# Designing a minibinder for a YopX protein domain

The target is a YopX protein domain-containing protein from Schleiferilactobacillus harbinensis.

Target sequence: MRKIEFRGKDLDTGTSAKDSDWVYGLPRAVWDHGYEINGHQIDPSTLGQFTGLKDSKGAKIFEGDVIEFRMISYLDNVPRTGRVAIEWSNEDAGFVAGSYVLWKLIDQRGTVVIGNIYENMDLLEANHRME

Starting binder sequence: SDDDEELEGLSPNELVEVLAKRVKAEVKGATTDEEKDEIVGKQAKKLVRQLKKLGLSWAEIRYFYTEFEEAVEELMAQ

A model of the two together, with the target as the first chain:
């Protein structure tokens, strides 16, 4: 059975989701603020679930994380990396890594969490190429 | 969708064959390794989805994923 853990950005520890602290645990619905984790009111738009999988270095992979992995070279031997955000897919009934199978990326492509879409959205736009 | 209709009722071996042939067809339009890798990943994801629907265990899914990779490699070498 998969371990159940969530995270969310603590509304009281920053000026935005980017600079607020993460809190980890089980969410509890509250009347006037949406959700709390361990007594901390969180930004519900940042609520994310542990996927049940760890990256190649043993870090937990959460919904909203950005992972980096080695791409396969078909035409040349130039090293390249890919990056995707981890999302829930209703169609797959599970967490997905863009067009890739997540457990395969972890198993064979040196996959690591490098950030998340709340703190580091620019990682998906800027640094996916090597020349 | 048309993709989903073609995959209905296929055995694991038939799924491997059909999806590997889709990779071969789609990579003809790809100009970079990034595009090719994404195409392979896309069809592999569909394979895993269909094998889950058939009730296969993770060990069985890993087996047919390997068969898919081999079929893709063979077809792309033609």
């Amino acid at each position: 059975m998969r371990k159940i853990e969530f995270r969310g950005k603590d509304l009281d520890t920053g000026t935005s989701a980017k600079d607020s602290d993460w809190v980890y645990g089980l969410p509890r619905a509250v009347w006037d603020h949406g959700y709390e984790i361990n007594g901390h009111q969180i930004d519900p738009s940042t609520l994310g679930q542990f996927t049940g999988l760890k990256d190649s270095k043993g870090a937990k992979i959460f919904e909203g994380d950005v992972i980096e992995f080695r791409m396969i070279s078909y035409l040349d031997n130039v090293p390249r990396t890919g990056r995707v955000a981890i999302e829930w897919s209703n169609e797959d009934a599970g967490f997905v890594a863009g067009s890739y199978v997540l457990w395969k990326l972890i198993d064979q492509r040196g996959t690591v969490v490098i950030g998340n879409i709340y703190e580091n959205m620019d990682l998906l736009e800027a640094n996916h190429r090597m020349e | 969708s048309d993709d989903d209709e073609e995959l209905e009722g296929l055995s694991p071996n038939e799924l491997v064959e059909v999806l590997a042939k889709r990779v071969k067809a789609e990579v003809k339009g790809a100009t970079t390794d990034e595009e090719k890798d994404e195409i392979v990943g896309k069809q592999a994801k569909k394979l895993v989805r269909q094998l889950k629907k058939l009730g296969l265990s993770w060990a069985e899914i890993r087996y047919f994923y390997t068969e898919f990779e081999e079929a893709v490699e063979e077809l792309m070498a033609q």

All structures and effects on binding here are computed from a model's assessment of the interface, and none is measured.

## The binder's third and fourth helices

Trial 1 edits the binder with D to N at position 37, R to A at 49 and E to Q at 69, and comes out behind in the prediction. Neither version settles reliably on the target, so contacts cannot explain the difference. The starting design remains the parent.

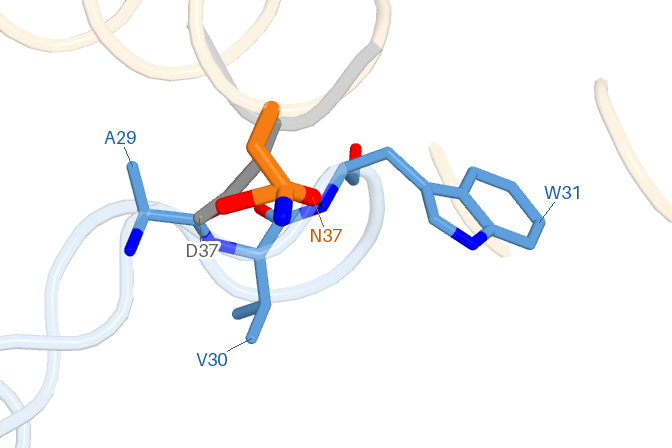
D to N at 37 near target A29, V30 and W31, with the old binder overlaid on the new pose (old side chain gray, new orange, target blue). Throughout, dashed lines are the polar contacts of just the one model drawn; the text follows the consensus of the predictions, so the two can differ.

Trial 2, K to R at position 45 and E to D at 69, is predicted to boost binding greatly. A defined pose now appears. R45, in helix 3, forms a salt bridge with target D92, hydrogen bonds to the backbone of target G98, and lies against target V96, S99, Y100 and V101. Arginine's flat, branched tip plausibly joins these partners better than lysine's single amine. In helix 4, D69 pairs with target K104. Both edits enter the parent.

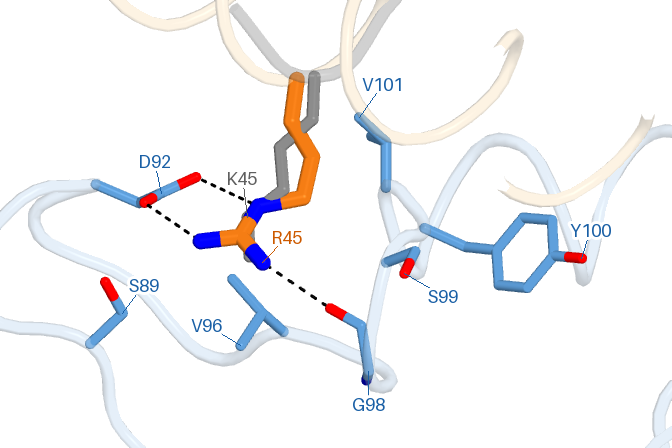
K to R at 45 among target D92, V96, G98, S99, Y100 and V101.

Trial 3 combines E to D at position 34, A to G at 44 and D to F at 69. The prediction puts it far behind, with no dependable pose. In the parent, E34 rests against target M71 and A44 grazes target V101. Phenylalanine cannot replace the charge pair with target K104, and glycine may loosen helix 3. The parent stays.

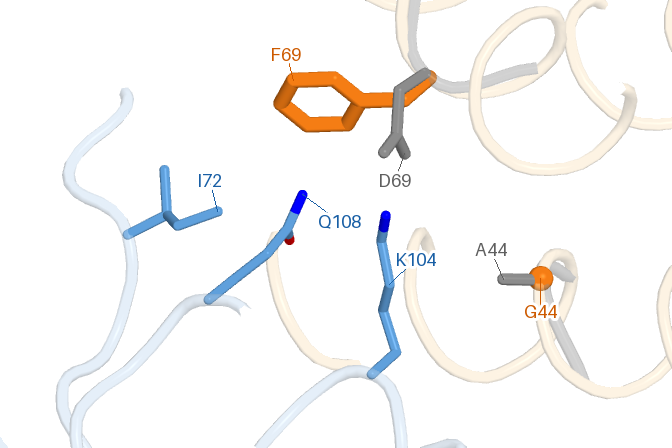
D to F at 69 and A to G at 44, overlaid on the parent's pose near target I72, K104 and Q108.

## Along helix 3, from target Y74 to target D92

Trial 4 makes D to V at position 33, K to F at 36 and K to N at 52, and is expected to be a much weaker binder. Its placement becomes uncertain. The parent's D33 hydrogen bonds to the backbone of target Y74 and L75 and pairs with target R80, which valine's side chain cannot do. K36 lies against the same loop, and K52 bonds to the backbone of target D92. Any of these losses could matter, and the edits are dropped.

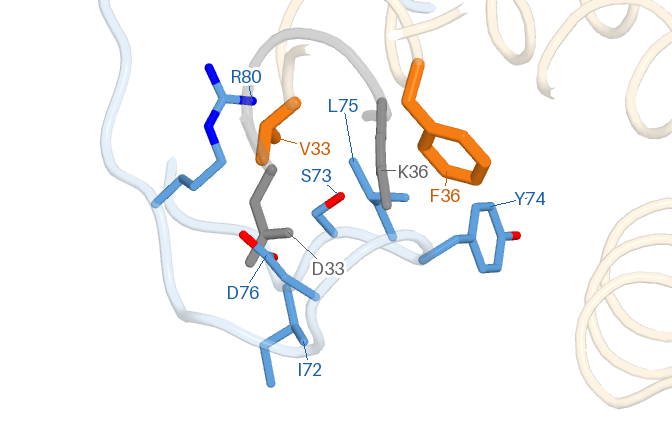
D to V at 33 and K to F at 36 beside target S73, Y74, L75, D76 and R80.

In trial 5, R to N at position 49 and M to L at 76 are predicted to diminish binding. R49 forms salt bridges with target E91 and D92, whereas the shorter, neutral asparagine reaches only D92, through a hydrogen bond. Leucine keeps methionine's contact with target Y74, so lost charge pairing is the likelier cause. Neither edit is kept.

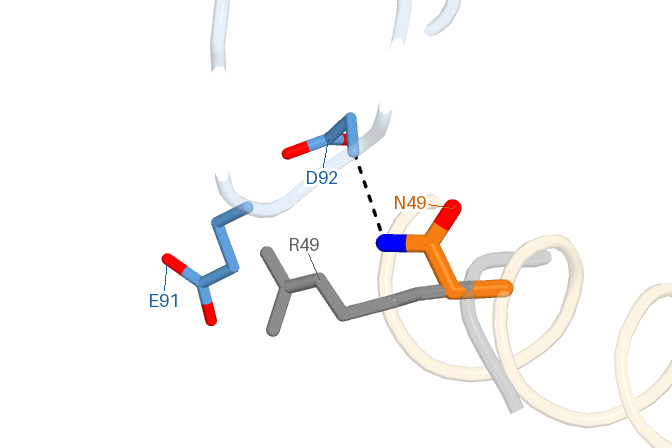
R to N at 49 facing target E91 and D92.

Trial 6, K to I at position 36 and G to I at 41, is predicted to weaken binding. I36 touches target Y74 and L75 as lysine does. I41 presses against target S99 and Y100, which glycine only skims. Meanwhile binder E34 and D37 lose contacts with target M71 and I72, perhaps because the added bulk nudges the helix. The parent is unchanged.

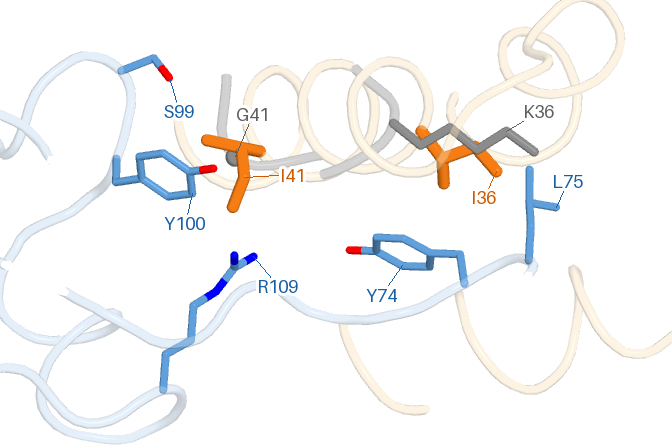
K to I at 36 and G to I at 41 near target Y74, L75, S99 and Y100.

Trial 7 brings K to A at position 36, R to K at 45 and D to Q at 69, together predicted to be highly damaging. The defined pose disappears. Alanine offers target Y74 and L75 less surface, and glutamine has no charge for target K104. Lysine keeps the charge at 45, so arginine's shape may matter too, though this trial cannot separate the causes. The variant is discarded.

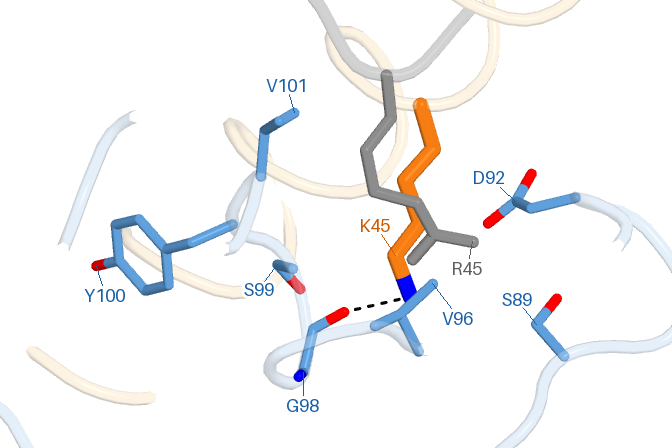
R to K at 45 among target D92, V96, G98, Y100 and V101.

Trial 8 pairs D to S at position 33 with K to I at 36 and comes out ahead in the prediction. Serine keeps the hydrogen bonds to the backbone of target Y74 and L75. It gives up the salt bridge with target R80 but removes a negative charge close to target D76, possibly a useful trade. I36 stays against target Y74 and L75, and its presence here casts suspicion on I41 in trial 6. Although binder D69 loses its pairing with target K104, this becomes the parent.

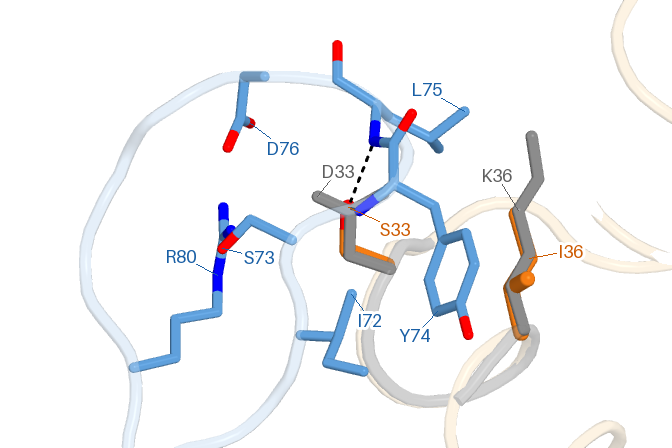
D to S at 33 and K to I at 36 beside target S73, Y74, L75, D76 and R80.

## Helix 4 and the edges of the interface

Trial 9 makes E to Q at position 14, W to M at 58 and F to Y at 68, which are predicted to be advantageous. Positions 14 and 68 have no consistent contact before or after. Methionine replaces tryptophan against target W103, where a flexible chain may fit more easily, and the salt bridge from binder D69 to target K104 returns. All three edits are carried forward.

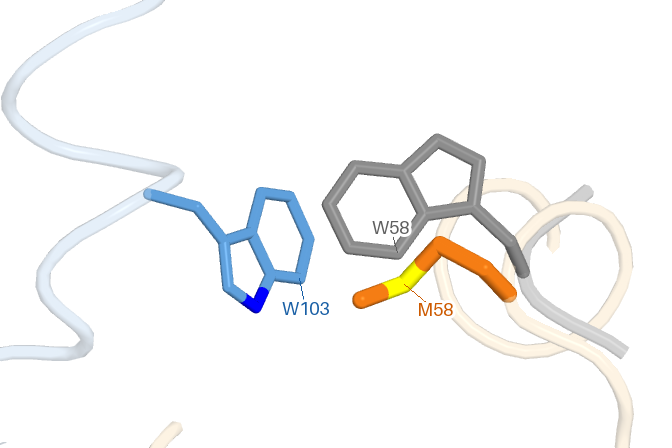
W to M at 58 against target W103.

Trial 10, T to E at position 31 and K to S at 52, falls far behind in the prediction. Loop position 31 only brushes target L75 with either residue. Serine loses lysine's hydrogen bond to the backbone of target D92, presumably for lack of reach. Both edits also make the binder more negative, which may suit this acidic surface poorly. The parent stands.

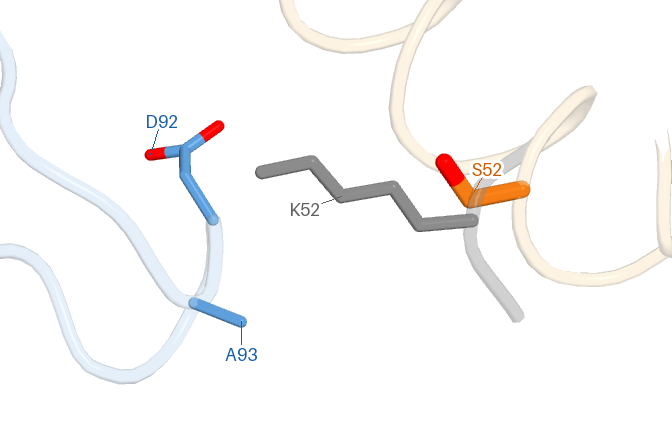
K to S at 52 near target D92 and A93.

Trial 11 combines E to A at position 6, V to A at 40 and M to I at 76, and is predicted to strengthen binding. Position 6 stays clear of the target. A40 sits against target Y74, which valine only grazes, and I76 keeps methionine's contact with that ring. Binder D37 gains hydrogen bonds to target S73 and the Y74 backbone, while binder S33 loses its bonds to the loop. The smaller residue at 40 may let the helix settle closer. This is the new parent.

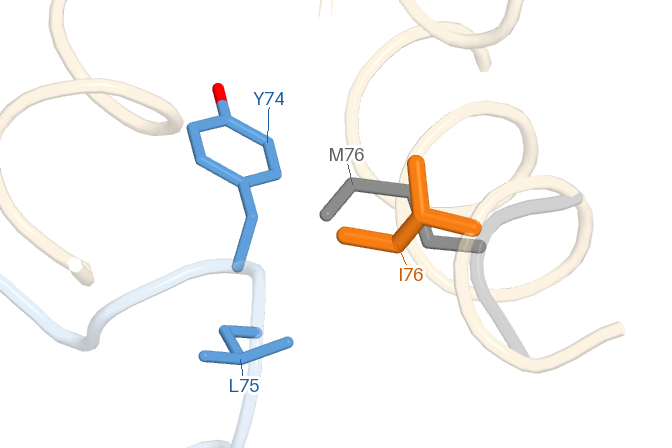
M to I at 76 beside target Y74 and L75, with the old binder overlaid on the new pose.

Trial 12 makes R to H at position 62, Y to E at 65 and I to L at 76, and is predicted to diminish binding sharply. Histidine still touches target W103 but loses arginine's salt bridge with target D107. Y65 covers target V101, W103 and K104; glutamate gains a salt bridge with K104 but leaves V101. L76 stays against target Y74, while binder I61 leaves target W103. The new charge pair seems a poor substitute for what is lost, and the parent is retained.

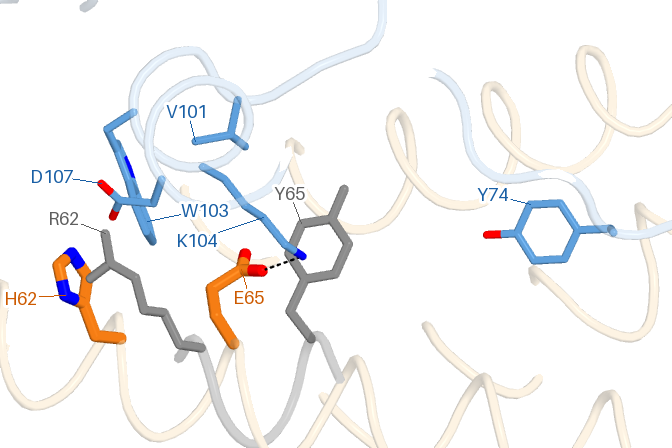
Y to E at 65 and R to H at 62 near target V101, W103, K104 and D107.

With M to L at position 58 and R to L at 62, trial 13 is expected to be a far weaker binder. Neither leucine holds a contact, so target W103 loses both side chains and target D107 loses its salt bridge. The pose shifts, and binder I76 leaves target Y74. Hydrophobic character alone appears insufficient here. The edits are set aside.

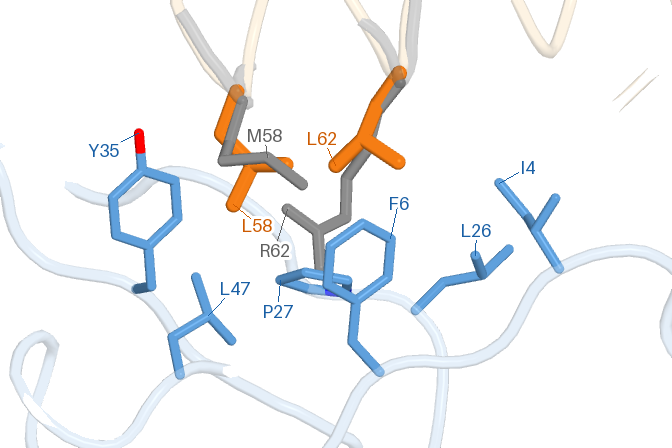
R to L at 62 and M to L at 58 near target F6, L26, P27 and Y35, with the old binder overlaid on the new pose.

## Around the target's S99 loop and acidic helix

Trial 14, I to E at position 36, E to K at 38 and R to A at 49, is predicted to weaken binding. E36 keeps isoleucine's contact with target L75 and adds Y74, while K38 lies against target S99 and Y100 as glutamate does. Alanine loses the salt bridges with target E91 and D92, echoing trial 5. Binder D37 also loses its bonds to target S73 and Y74. The parent stays.

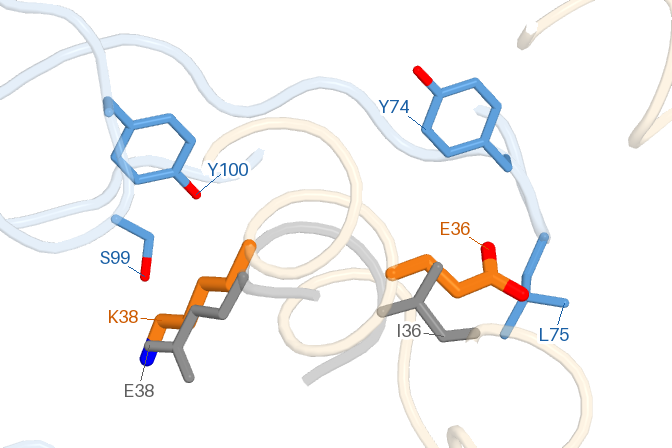
E to K at 38 and I to E at 36 near target Y74, L75, S99 and Y100.

In trial 15, S to E at position 33, K to R at 42 and R to E at 45 are predicted to be severely damaging. No reliable pose remains. The parent's R45 bonds to target S89, D92 and G98, and glutamate would put like charge beside D92. E33 would restore an acid near target D76, which serine skims. K42 meets target S99 partly through its backbone, a bond arginine could in principle keep. Nothing is carried forward.

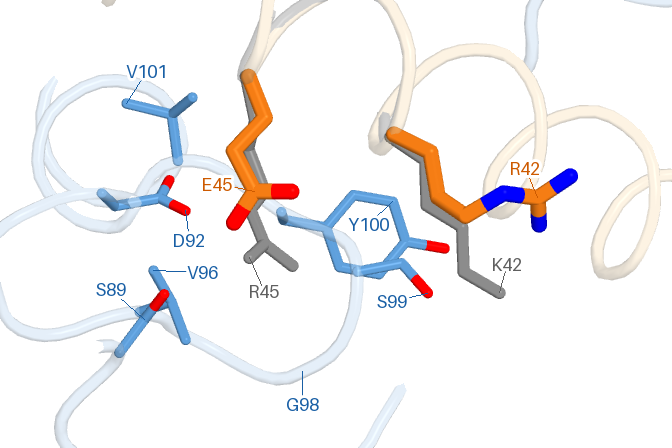
R to E at 45 and K to R at 42, overlaid on the parent's pose near target S89, D92, G98 and S99.

Trial 16, K to A at position 42 and Y to K at 65, lands far behind in the prediction, without a settled pose. Alanine trims the side chain beside target S99. Lysine removes the ring lying across target V101, W103 and K104, and may repel K104. The parent is kept.

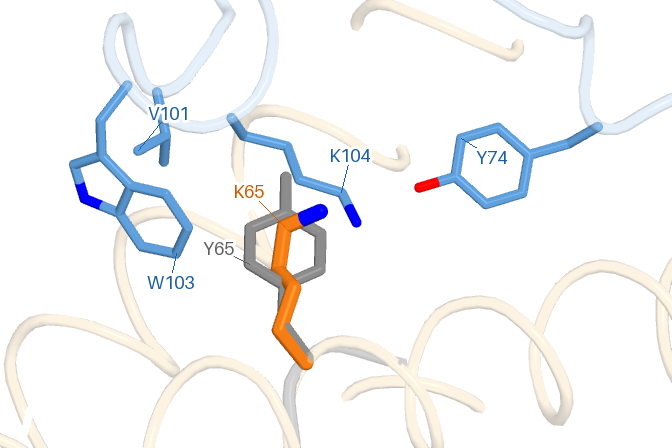
Y to K at 65, overlaid on the parent's pose near target V101, W103 and K104.

Trial 17 makes R to V at position 49 and Y to I at 68, and is predicted to weaken binding greatly. Valine touches target D92 but cannot form arginine's salt bridges with the acidic pair. Isoleucine loses tyrosine's faint contact with target Y74, and hydrogen bonding to that loop passes from binder D37 back to S33. The contacts do not fully explain why the drop exceeds those of trials 5 and 14. Both edits are dropped.

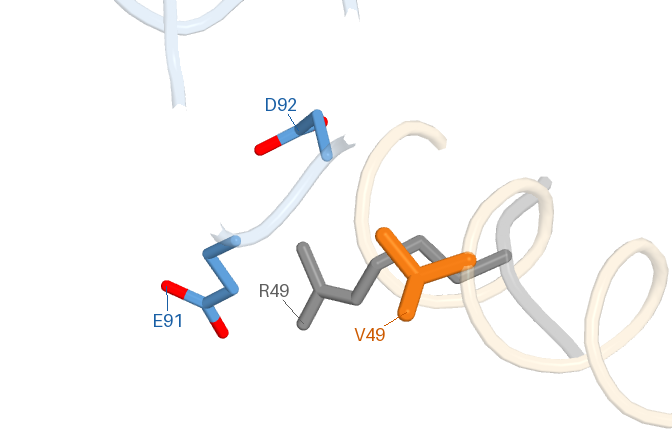
R to V at 49 facing target E91 and D92.

Trial 18 combines R to I at position 45, Y to L at 65 and I to M at 76, and is expected to bind much more weakly. I45 touches target S99 and Y100 but loses arginine's polar bonds and its contact with target V96 and V101. L65 keeps target W103 and K104 but misses V101, and M76 only skims target Y74. The parent remains.

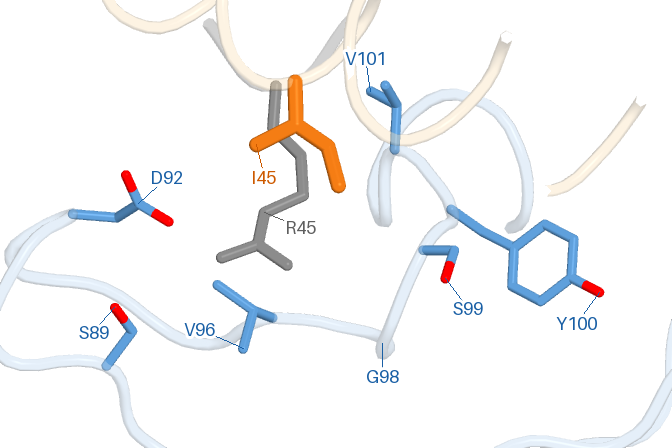
R to I at 45 among target S89, D92, V96, G98, S99, Y100 and V101.

## What the target wants

The best design is the trial 11 variant, which also carries the edits of trials 2, 8 and 9. It is predicted to bind far better than the start, with a confidently modelled interface.

Final binder sequence: SDDDEALEGLSPNQLVEVLAKRVKAEVKGATTSEEIDEIAGKQARKLVRQLKKLGLSMAEIRYFYTEYDEAVEELIAQ

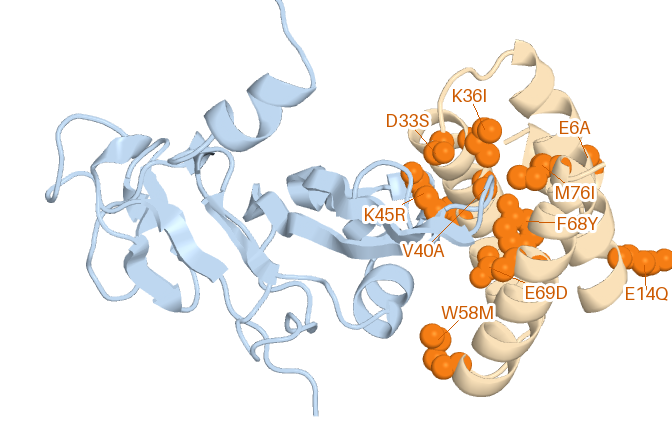
The final complex, with the target pale blue, the binder pale orange and side chains that differ from the start as orange spheres.

Every trial changes several residues, so preferences at single positions are inferences. On binder helix 3, the predictions favor arginine at 45, reaching target S89, D92 and G98 while lying against V96, Y100 and V101. They also favor arginine at 49 for target E91 and D92, with lysine retained at 42 and 52. Binder D37 links target S73, Y74 and R80, accompanied by serine at 33, isoleucine at 36 and small residues at 40 and 41.

On helix 4, the predictions favor surrounding target W103 with binder M58, I61, R62 and Y65. R62 and D69 supply opposite charges for target D107 and K104, while binder V72, E73 and I76 flank target Y74.

The predictions argue against replacing the arginines at 45, 49 and 62, removing the ring at 65, adding bulk at 41, or placing acids near target D76 and D92.